# A minibinder against a death-on-curing family toxin

The surface covered by this binder was mostly helical, with a stretch of nonpolar side chains bordered by glutamates and by a neighbouring lysine and arginine. It belongs to a death-on-curing family toxin from a type II toxin-antitoxin system of Paenibacillus.

Target sequence: MYIQLTPRQIMEIHDAELAESNGLAGIREPGYLDFISEKPFSVVFGEEQYPGLFYKAAVLMEGLITSHCFYDANKRTGVLVTYVFLGLNGFELDADPEELFNVAILVATKKIGIQALAAWLEKNSYKNG

The 66-residue binder had two helices joined by a loop, with the second helix lying along the target.

Starting binder sequence: MSKKERRKKRRKRLEKEYKKAKKKYKKAKKELEEEGDMSDNNPSPAMYRYLLAHARLIYLKFALAR

Predicted starting complex, target first:
């Protein structure tokens, strides 16, 4: 059973990044944050919609980056939240920074599918020892 | 090892990792300041190196709070 990040925890991560970069604070669409937090754990007719840790991580990352629920730092927040989510569930995302930069752009421009993103996250994540 | 001893050992290990992560974060931040913009206005691989170091620090704060 995987640890789920709450909307409050996601907001805390976003705020921590903005404190370091002096970005525009605030949430544009608060209802989207609730939805994005719950989406990876969605169950329809008794079936998980996104089975597996890295599939859930990909859904979370894509949701945060593409929903524009924050005024600023949606890509950075998506990356930070994904790292924390995986870490709490026993894996560290440890990727080449250039690849991570490129993948975040592919997510933001909708040029990578969820399955491919999940595979990339799994390839670049290692068990916490 | 008892349950209490396992929790104490895990917490002590995480505190050691937090100190190490804080040093790494400070180094990555300094390197980014010397090389590039810390804002999202001109994102770069160097900015994402800093971001991963920051993410590790945040993760360890959350892990220690559990």
């Amino acid at each position: 059973m995987y640890i789920q990040l709450t909307p409050r925890q996601i907001m805390e991560i976003h705020d921590a990044e903005l404190a370091e970069s002096n970005g525009l604070a605030g949430i544009r669409e608060p209802g989207y944050l609730d939805f994005i937090s719950e989406k990876p754990f969605s169950v329809v007719f008794g079936e998980e919609q996104y089975p597996g840790l890295f599939y859930k991580a990909a859904v979370l990352m894509e949701g945060l980056i593409t929903s524009h629920c924050f005024y600023d730092a949606n890509k950075r927040t998506g990356v930070l939240v994904t790292y924390v989510f995986l870490g709490l569930n026993g894996f560290e995302l440890d990727a080449d920074p250039e690849e991570l930069f490129n993948v975040a752009i592919l997510v933001a421009t909708k040029k990578i599918g969820i399955q491919a993103l999940a595979a990339w996250l799994e390839k670049n994540s290692y068990k916490n020892g | 090892m008892s349950k209490k001893e396992r929790r104490k050992k895990r917490r002590k290990r995480l505190e050691k990792e937090y100190k190490k992560a804080k040093k790494k974060y400070k180094k990555a931040k300094k390197e980014l300041e010397e090389e590039g913009d810390m804002s999202d206005n001109n994102p770069s691989p160097a900015m994402y190196r800093y971001l991963l170091a920051h993410a590790r620090l945040i993760y360890l704060k959350f892990a220690l709070a559990r």

All structures and binding effects described here were computed, not measured. Each design made one replacement in the current lead, the best binder up to that point, and was compared with it.

## The second helix and the acidic edge

Ala63→Phe ranked far lower than the starting binder. The alanine, near the end of the second helix, had only grazed target Leu88. With phenylalanine the binder could not be placed reliably, so crowding by the ring is a plausible cause but no more.

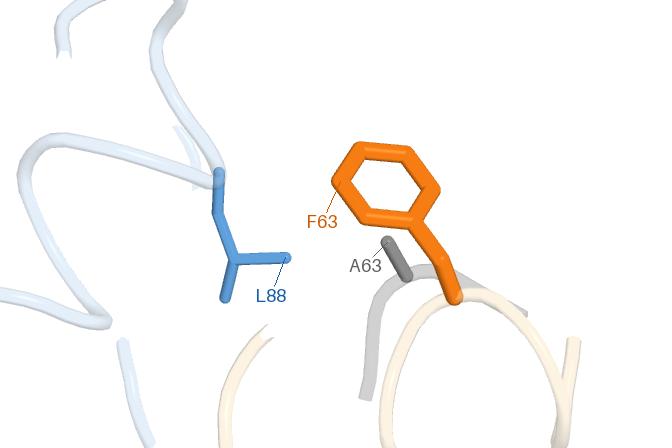
Ala63→Phe beside target Leu88, with the old side chain in gray, the new one in orange and target residues in blue. These views use one predicted model apiece and draw its polar contacts as dashes; the text goes by what most predictions agree on, which may be fewer bonds.

Tyr25→Phe gave stronger predicted binding and became the current lead. On the first helix, the tyrosine had hydrogen-bonded to target Glu20; phenylalanine, lacking the hydroxyl, rested against that residue instead. Binder Tyr50 gained packing and a hydrogen bond with target Glu17, and binder Ile58 reached target Ala16, while binder Asp40 lost its packing against target Arg76. The benefit may have come from this wider resettling.

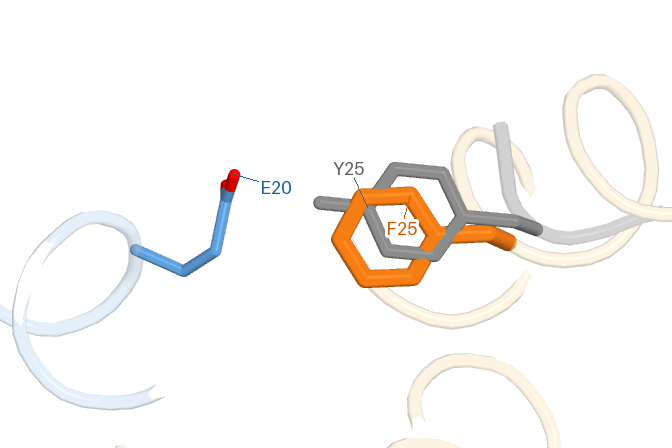
Tyr25→Phe next to target Glu20.

Tyr59→Trp ranked lower than the new lead. Both rings lay against target Tyr83, Val84, Gly87 and Leu88 from the second helix, and tryptophan added a hydrogen bond to the Gly87 backbone. These contacts do not explain the decline, and an extra bond was evidently no guarantee of improvement.

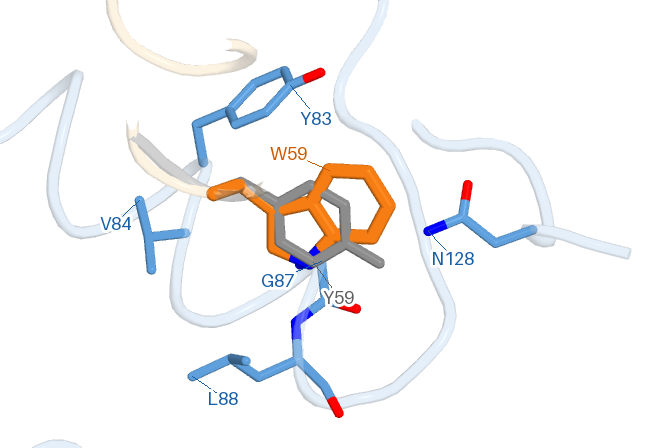
Tyr59→Trp among target Tyr83, Val84, Gly87, Leu88 and Asn128.

Ala55→Gly left the ranking about the same, and the lead kept alanine. Its methyl group, midway along the second helix, had sat against target Leu80 and Tyr83, which glycine hardly reached. A new contact between binder His54 and target Leu80 may have offset the loss.

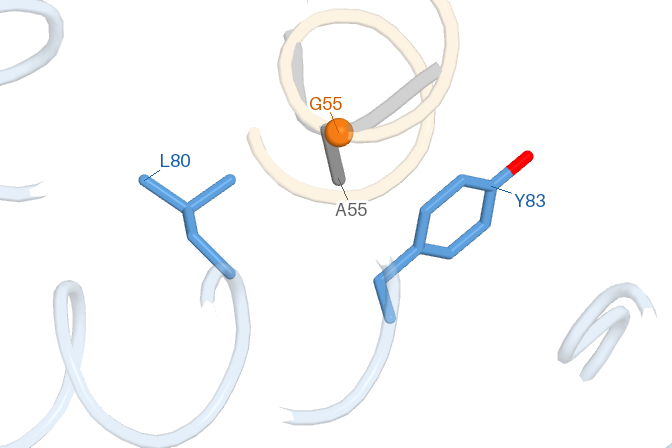
Ala55→Gly with target Leu80 and Tyr83.

With Phe25→Glu, predicted binding was far weaker. A ring resting on target Glu20 gave way to a negative charge close to that acid. Binder Tyr50 and His54 also lost their hydrogen bonds to target Glu17, although His54 gained contact with target Leu80. Repulsion probably disturbed this whole acidic edge.

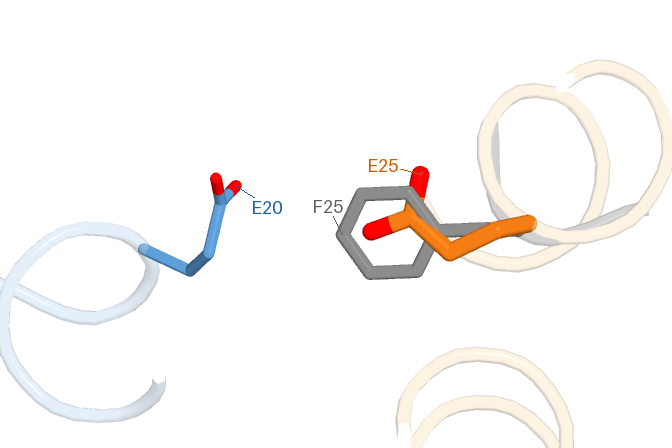
Phe25→Glu next to target Glu20.

## The nonpolar stretch and its borders

Ile58→Leu made little difference to the ranking and was not kept. From the second helix, isoleucine had touched target Ile13, Ala16, Leu80 and Val84. Leucine retained only Leu80, while binder His54 picked up target Ala16. An equally large hydrophobic side chain seemed adequate despite its different branching.

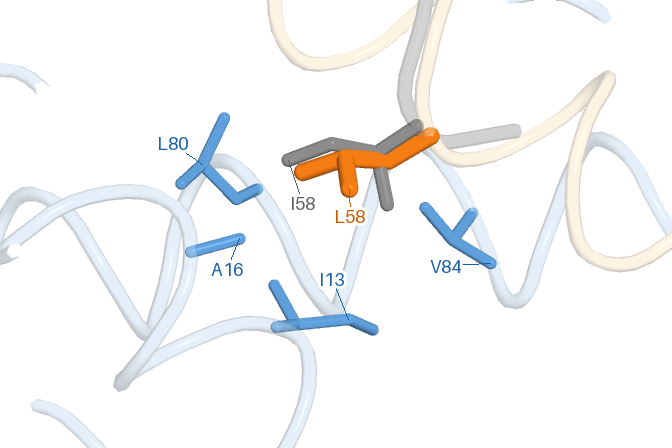
Ile58→Leu among target Ile13, Ala16, Leu80 and Val84.

Pro43→Ile ranked about level with the current lead, which stayed unchanged. Either residue at this loop position leaned on target Phe101, suggesting that both offered the ring a suitable nonpolar surface. Binder Pro45 lost its contacts with target Glu98 and Phe101 at no evident cost.

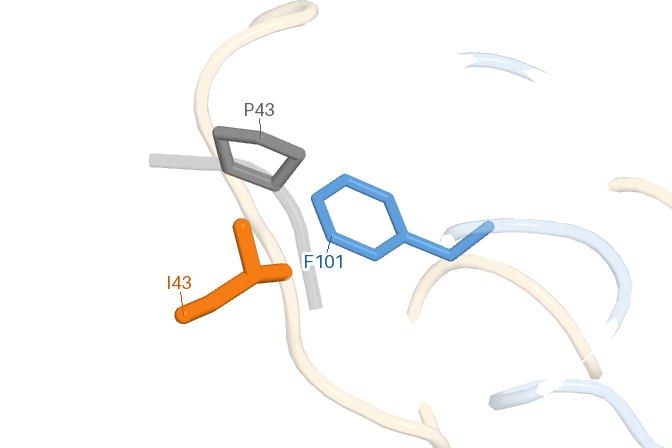
Pro43→Ile beside target Phe101.

Ala63→His weakened predicted binding. Like alanine, histidine only brushed target Leu88, but neighbouring binder Phe62 lost its packing there. Farther away, binder Pro45 left target Phe101 and binder Asp40 regained packing with target Arg76. Taken with the phenylalanine design, this suggested that position 63 accommodated rings poorly.

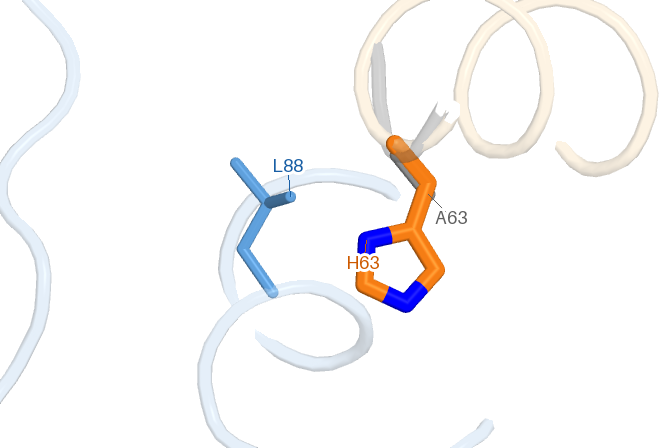
Ala63→His beside target Leu88.

Ile58→Thr ranked lower. Threonine kept target Ile13 and Val84 but gave up Ala16 and Leu80, and among other shifts binder Met47 parted from target Arg76. Threonine branches as isoleucine does, but it is smaller and carries a hydroxyl, probably a poor match for these nonpolar surroundings.

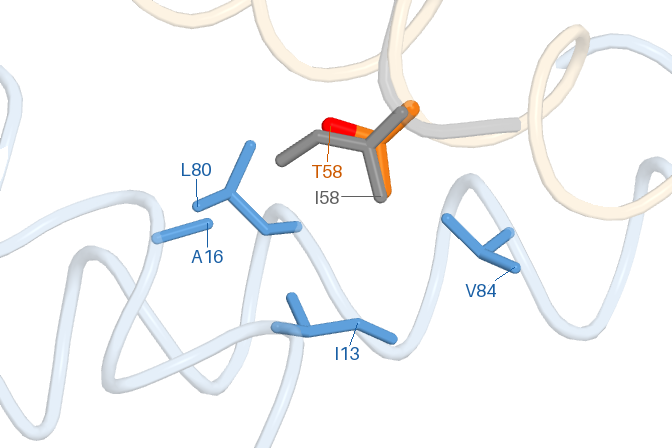
Ile58→Thr among target Ile13, Ala16, Leu80 and Val84.

Predicted binding was weaker after Leu52→Phe. On the second helix, the ring preserved leucine's contacts with target Tyr83 and Leu100 and added Pro97. However, binder Pro45 lost target Glu98 and Phe101, and binder Tyr48 lost target Ala104. The extra bulk may have nudged the beginning of the helix out of place.

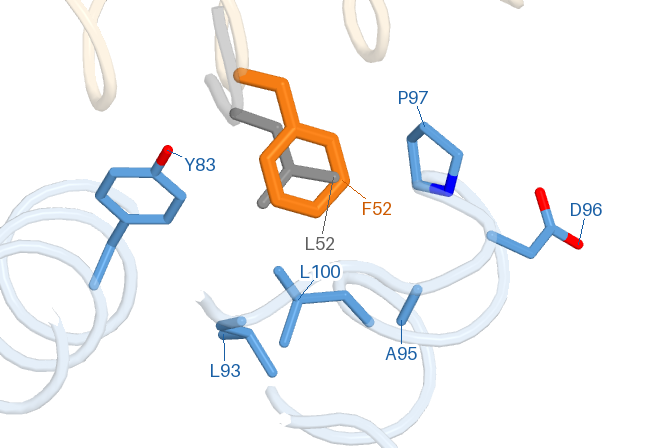
Leu52→Phe with target Tyr83, Leu93, Ala95, Asp96, Pro97 and Leu100.

Phe62→Tyr left predicted binding essentially unchanged and was not carried forward. Late in the second helix, phenylalanine had contacted target Leu5, Gln9, Glu12, Ile13, Val84 and Leu88. Tyrosine kept Gln9, Ile13 and Leu88 and hydrogen-bonded to Glu12, while binder Ile58 lost target Ala16. The polar gain may have balanced the reduced packing.

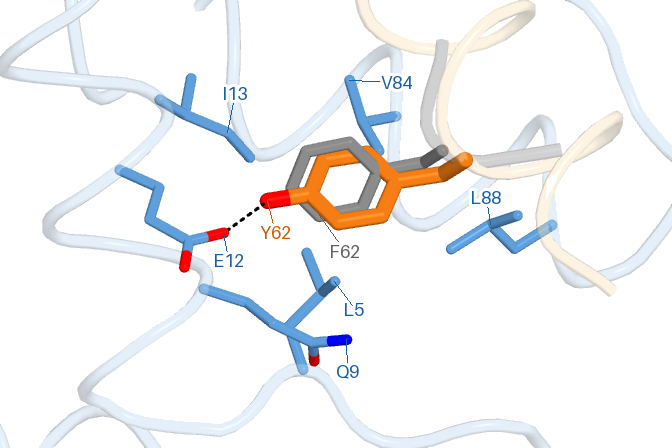
Phe62→Tyr among target Leu5, Gln9, Glu12, Ile13, Val84 and Leu88.

Ile58→Ala ranked far lower. Where isoleucine had bridged target Ile13, Ala16, Leu80 and Val84, alanine scarcely reached Val84. Binder His54 gained contact with target Leu80, apparently without making up the difference. The progression from leucine through threonine to alanine implied that this site needed nonpolar volume.

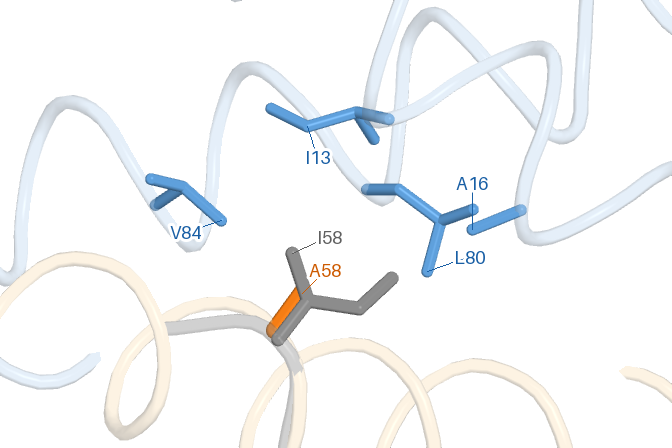
Ile58→Ala among target Ile13, Ala16, Leu80 and Val84.

## The ends of the second helix and the connecting loop

Arg66→Trp produced weaker predicted binding. The binder's terminal arginine had lain against target Ile3, and tryptophan kept that contact while adding target Leu88. The contacts offer no clear reason for the result.

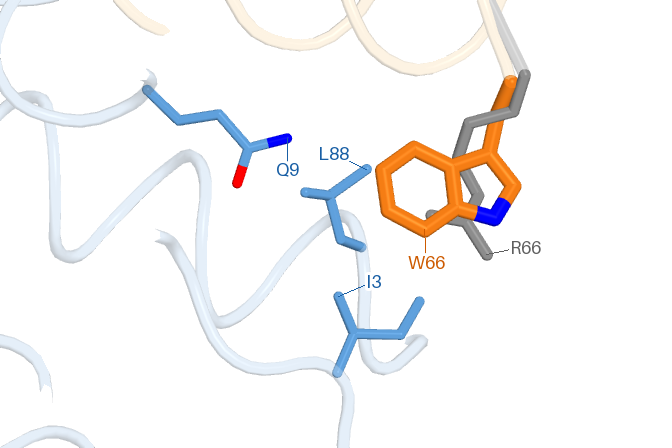
Arg66→Trp with target Ile3, Gln9 and Leu88.

Tyr48→Gly ranked higher and joined Phe25 in the current lead. Early in the second helix, tyrosine had covered target Val79, Pro97, Leu100, Phe101 and Ala104, whereas glycine merely skimmed Pro97 and Leu100. Binder Pro43 and Pro45 also lost target Phe101.

In exchange, Asp40 in the binder's loop gained a salt bridge to target Lys75 and hydrogen bonds to the backbones of target Lys75 and Arg76. It also escaped the nearby negative charge of target Asp72. Removing the ring may have let the loop settle where its carboxylate had better partners.

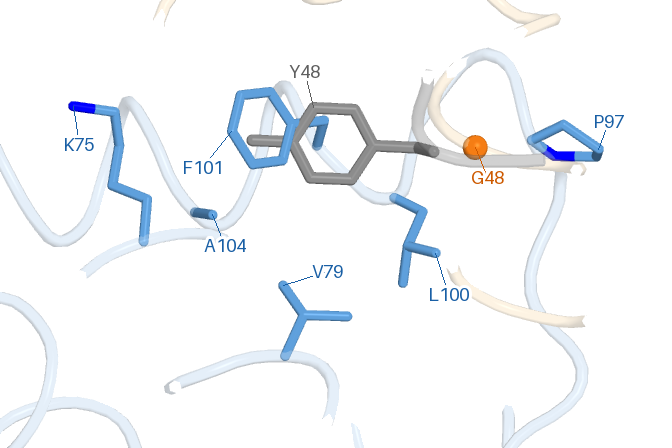
Tyr48→Gly with target Lys75, Val79, Pro97, Leu100, Phe101 and Ala104.

Met38→Phe ranked about the same as this lead, so methionine stayed. Both loop residues touched target Ser21 and hydrogen-bonded through their backbone to target Arg76, though binder Pro43 lost target Ile105. A backbone bond requires no particular side chain, which may explain the tolerance.

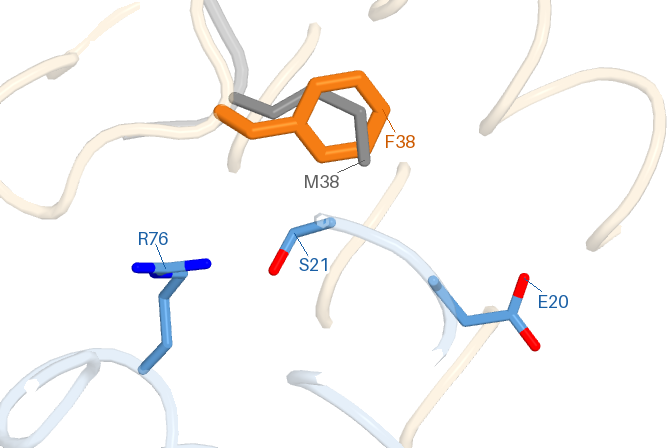
Met38→Phe near target Glu20, Ser21 and Arg76.

For Phe62→Gln, predicted binding was weaker. In the current lead the ring nestled among target Leu5, Gln9, Ile13, Val84 and Leu88, while glutamine made only glancing contact with Gln9, Ile13 and Leu88. Since tyrosine had been tolerated, the likely problem was the loss of a broad aromatic surface.

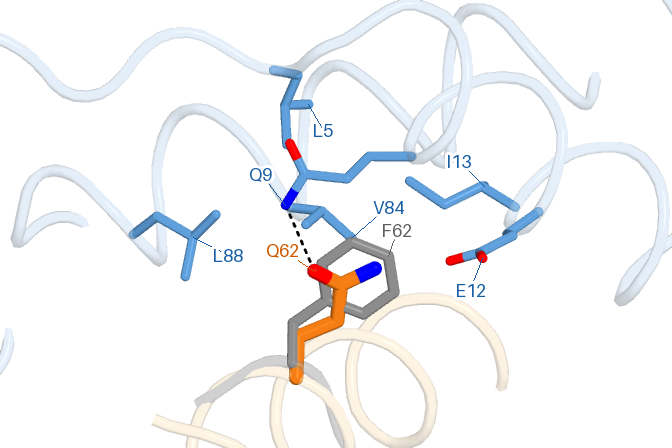
Phe62→Gln among target Leu5, Gln9, Glu12, Ile13, Val84 and Leu88.

## The whole interface

The best design overall carried Tyr25→Phe + Tyr48→Gly. It ranked far higher than the starting binder, and its interface was predicted with confidence.

Final binder sequence: MSKKERRKKRRKRLEKEYKKAKKKFKKAKKELEEEGDMSDNNPSPAMGRYLLAHARLIYLKFALAR

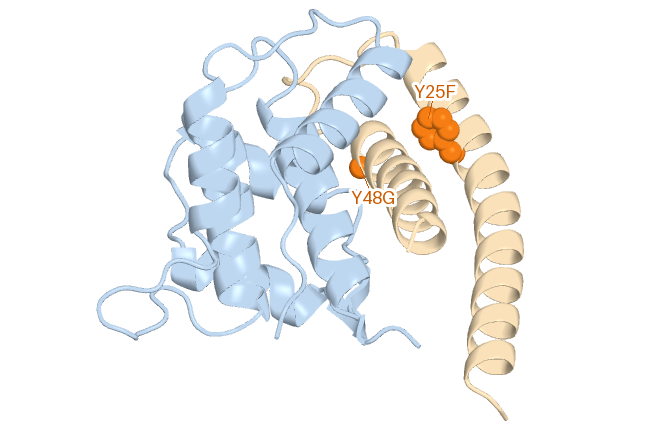
The final complex, with the target in pale blue, the binder in pale orange and the replacements Tyr25→Phe + Tyr48→Gly marked by orange spheres.

The predictions favored a helix presenting binder Leu51, Leu52, Ala55, Ile58, Tyr59 and Phe62 to the target's nonpolar stretch. Position 58 did best with isoleucine or leucine, and position 62 with phenylalanine or tyrosine. Positions 38, 43 and 55 each tolerated the one alternative tried.

At the edges, they favored phenylalanine at binder position 25 against target Glu20, in an arrangement where binder Lys29 paired with that acid and binder Tyr50 and His54 bonded to target Glu17. Glycine was preferred to tyrosine at position 48, possibly because it let binder Asp40 engage target Lys75 and Arg76.

The choices to avoid in the binder, by these predictions, were a negative charge at 25, a small or polar residue at 58, glutamine at 62, rings at 52 or 63, and tryptophan at 59 or 66.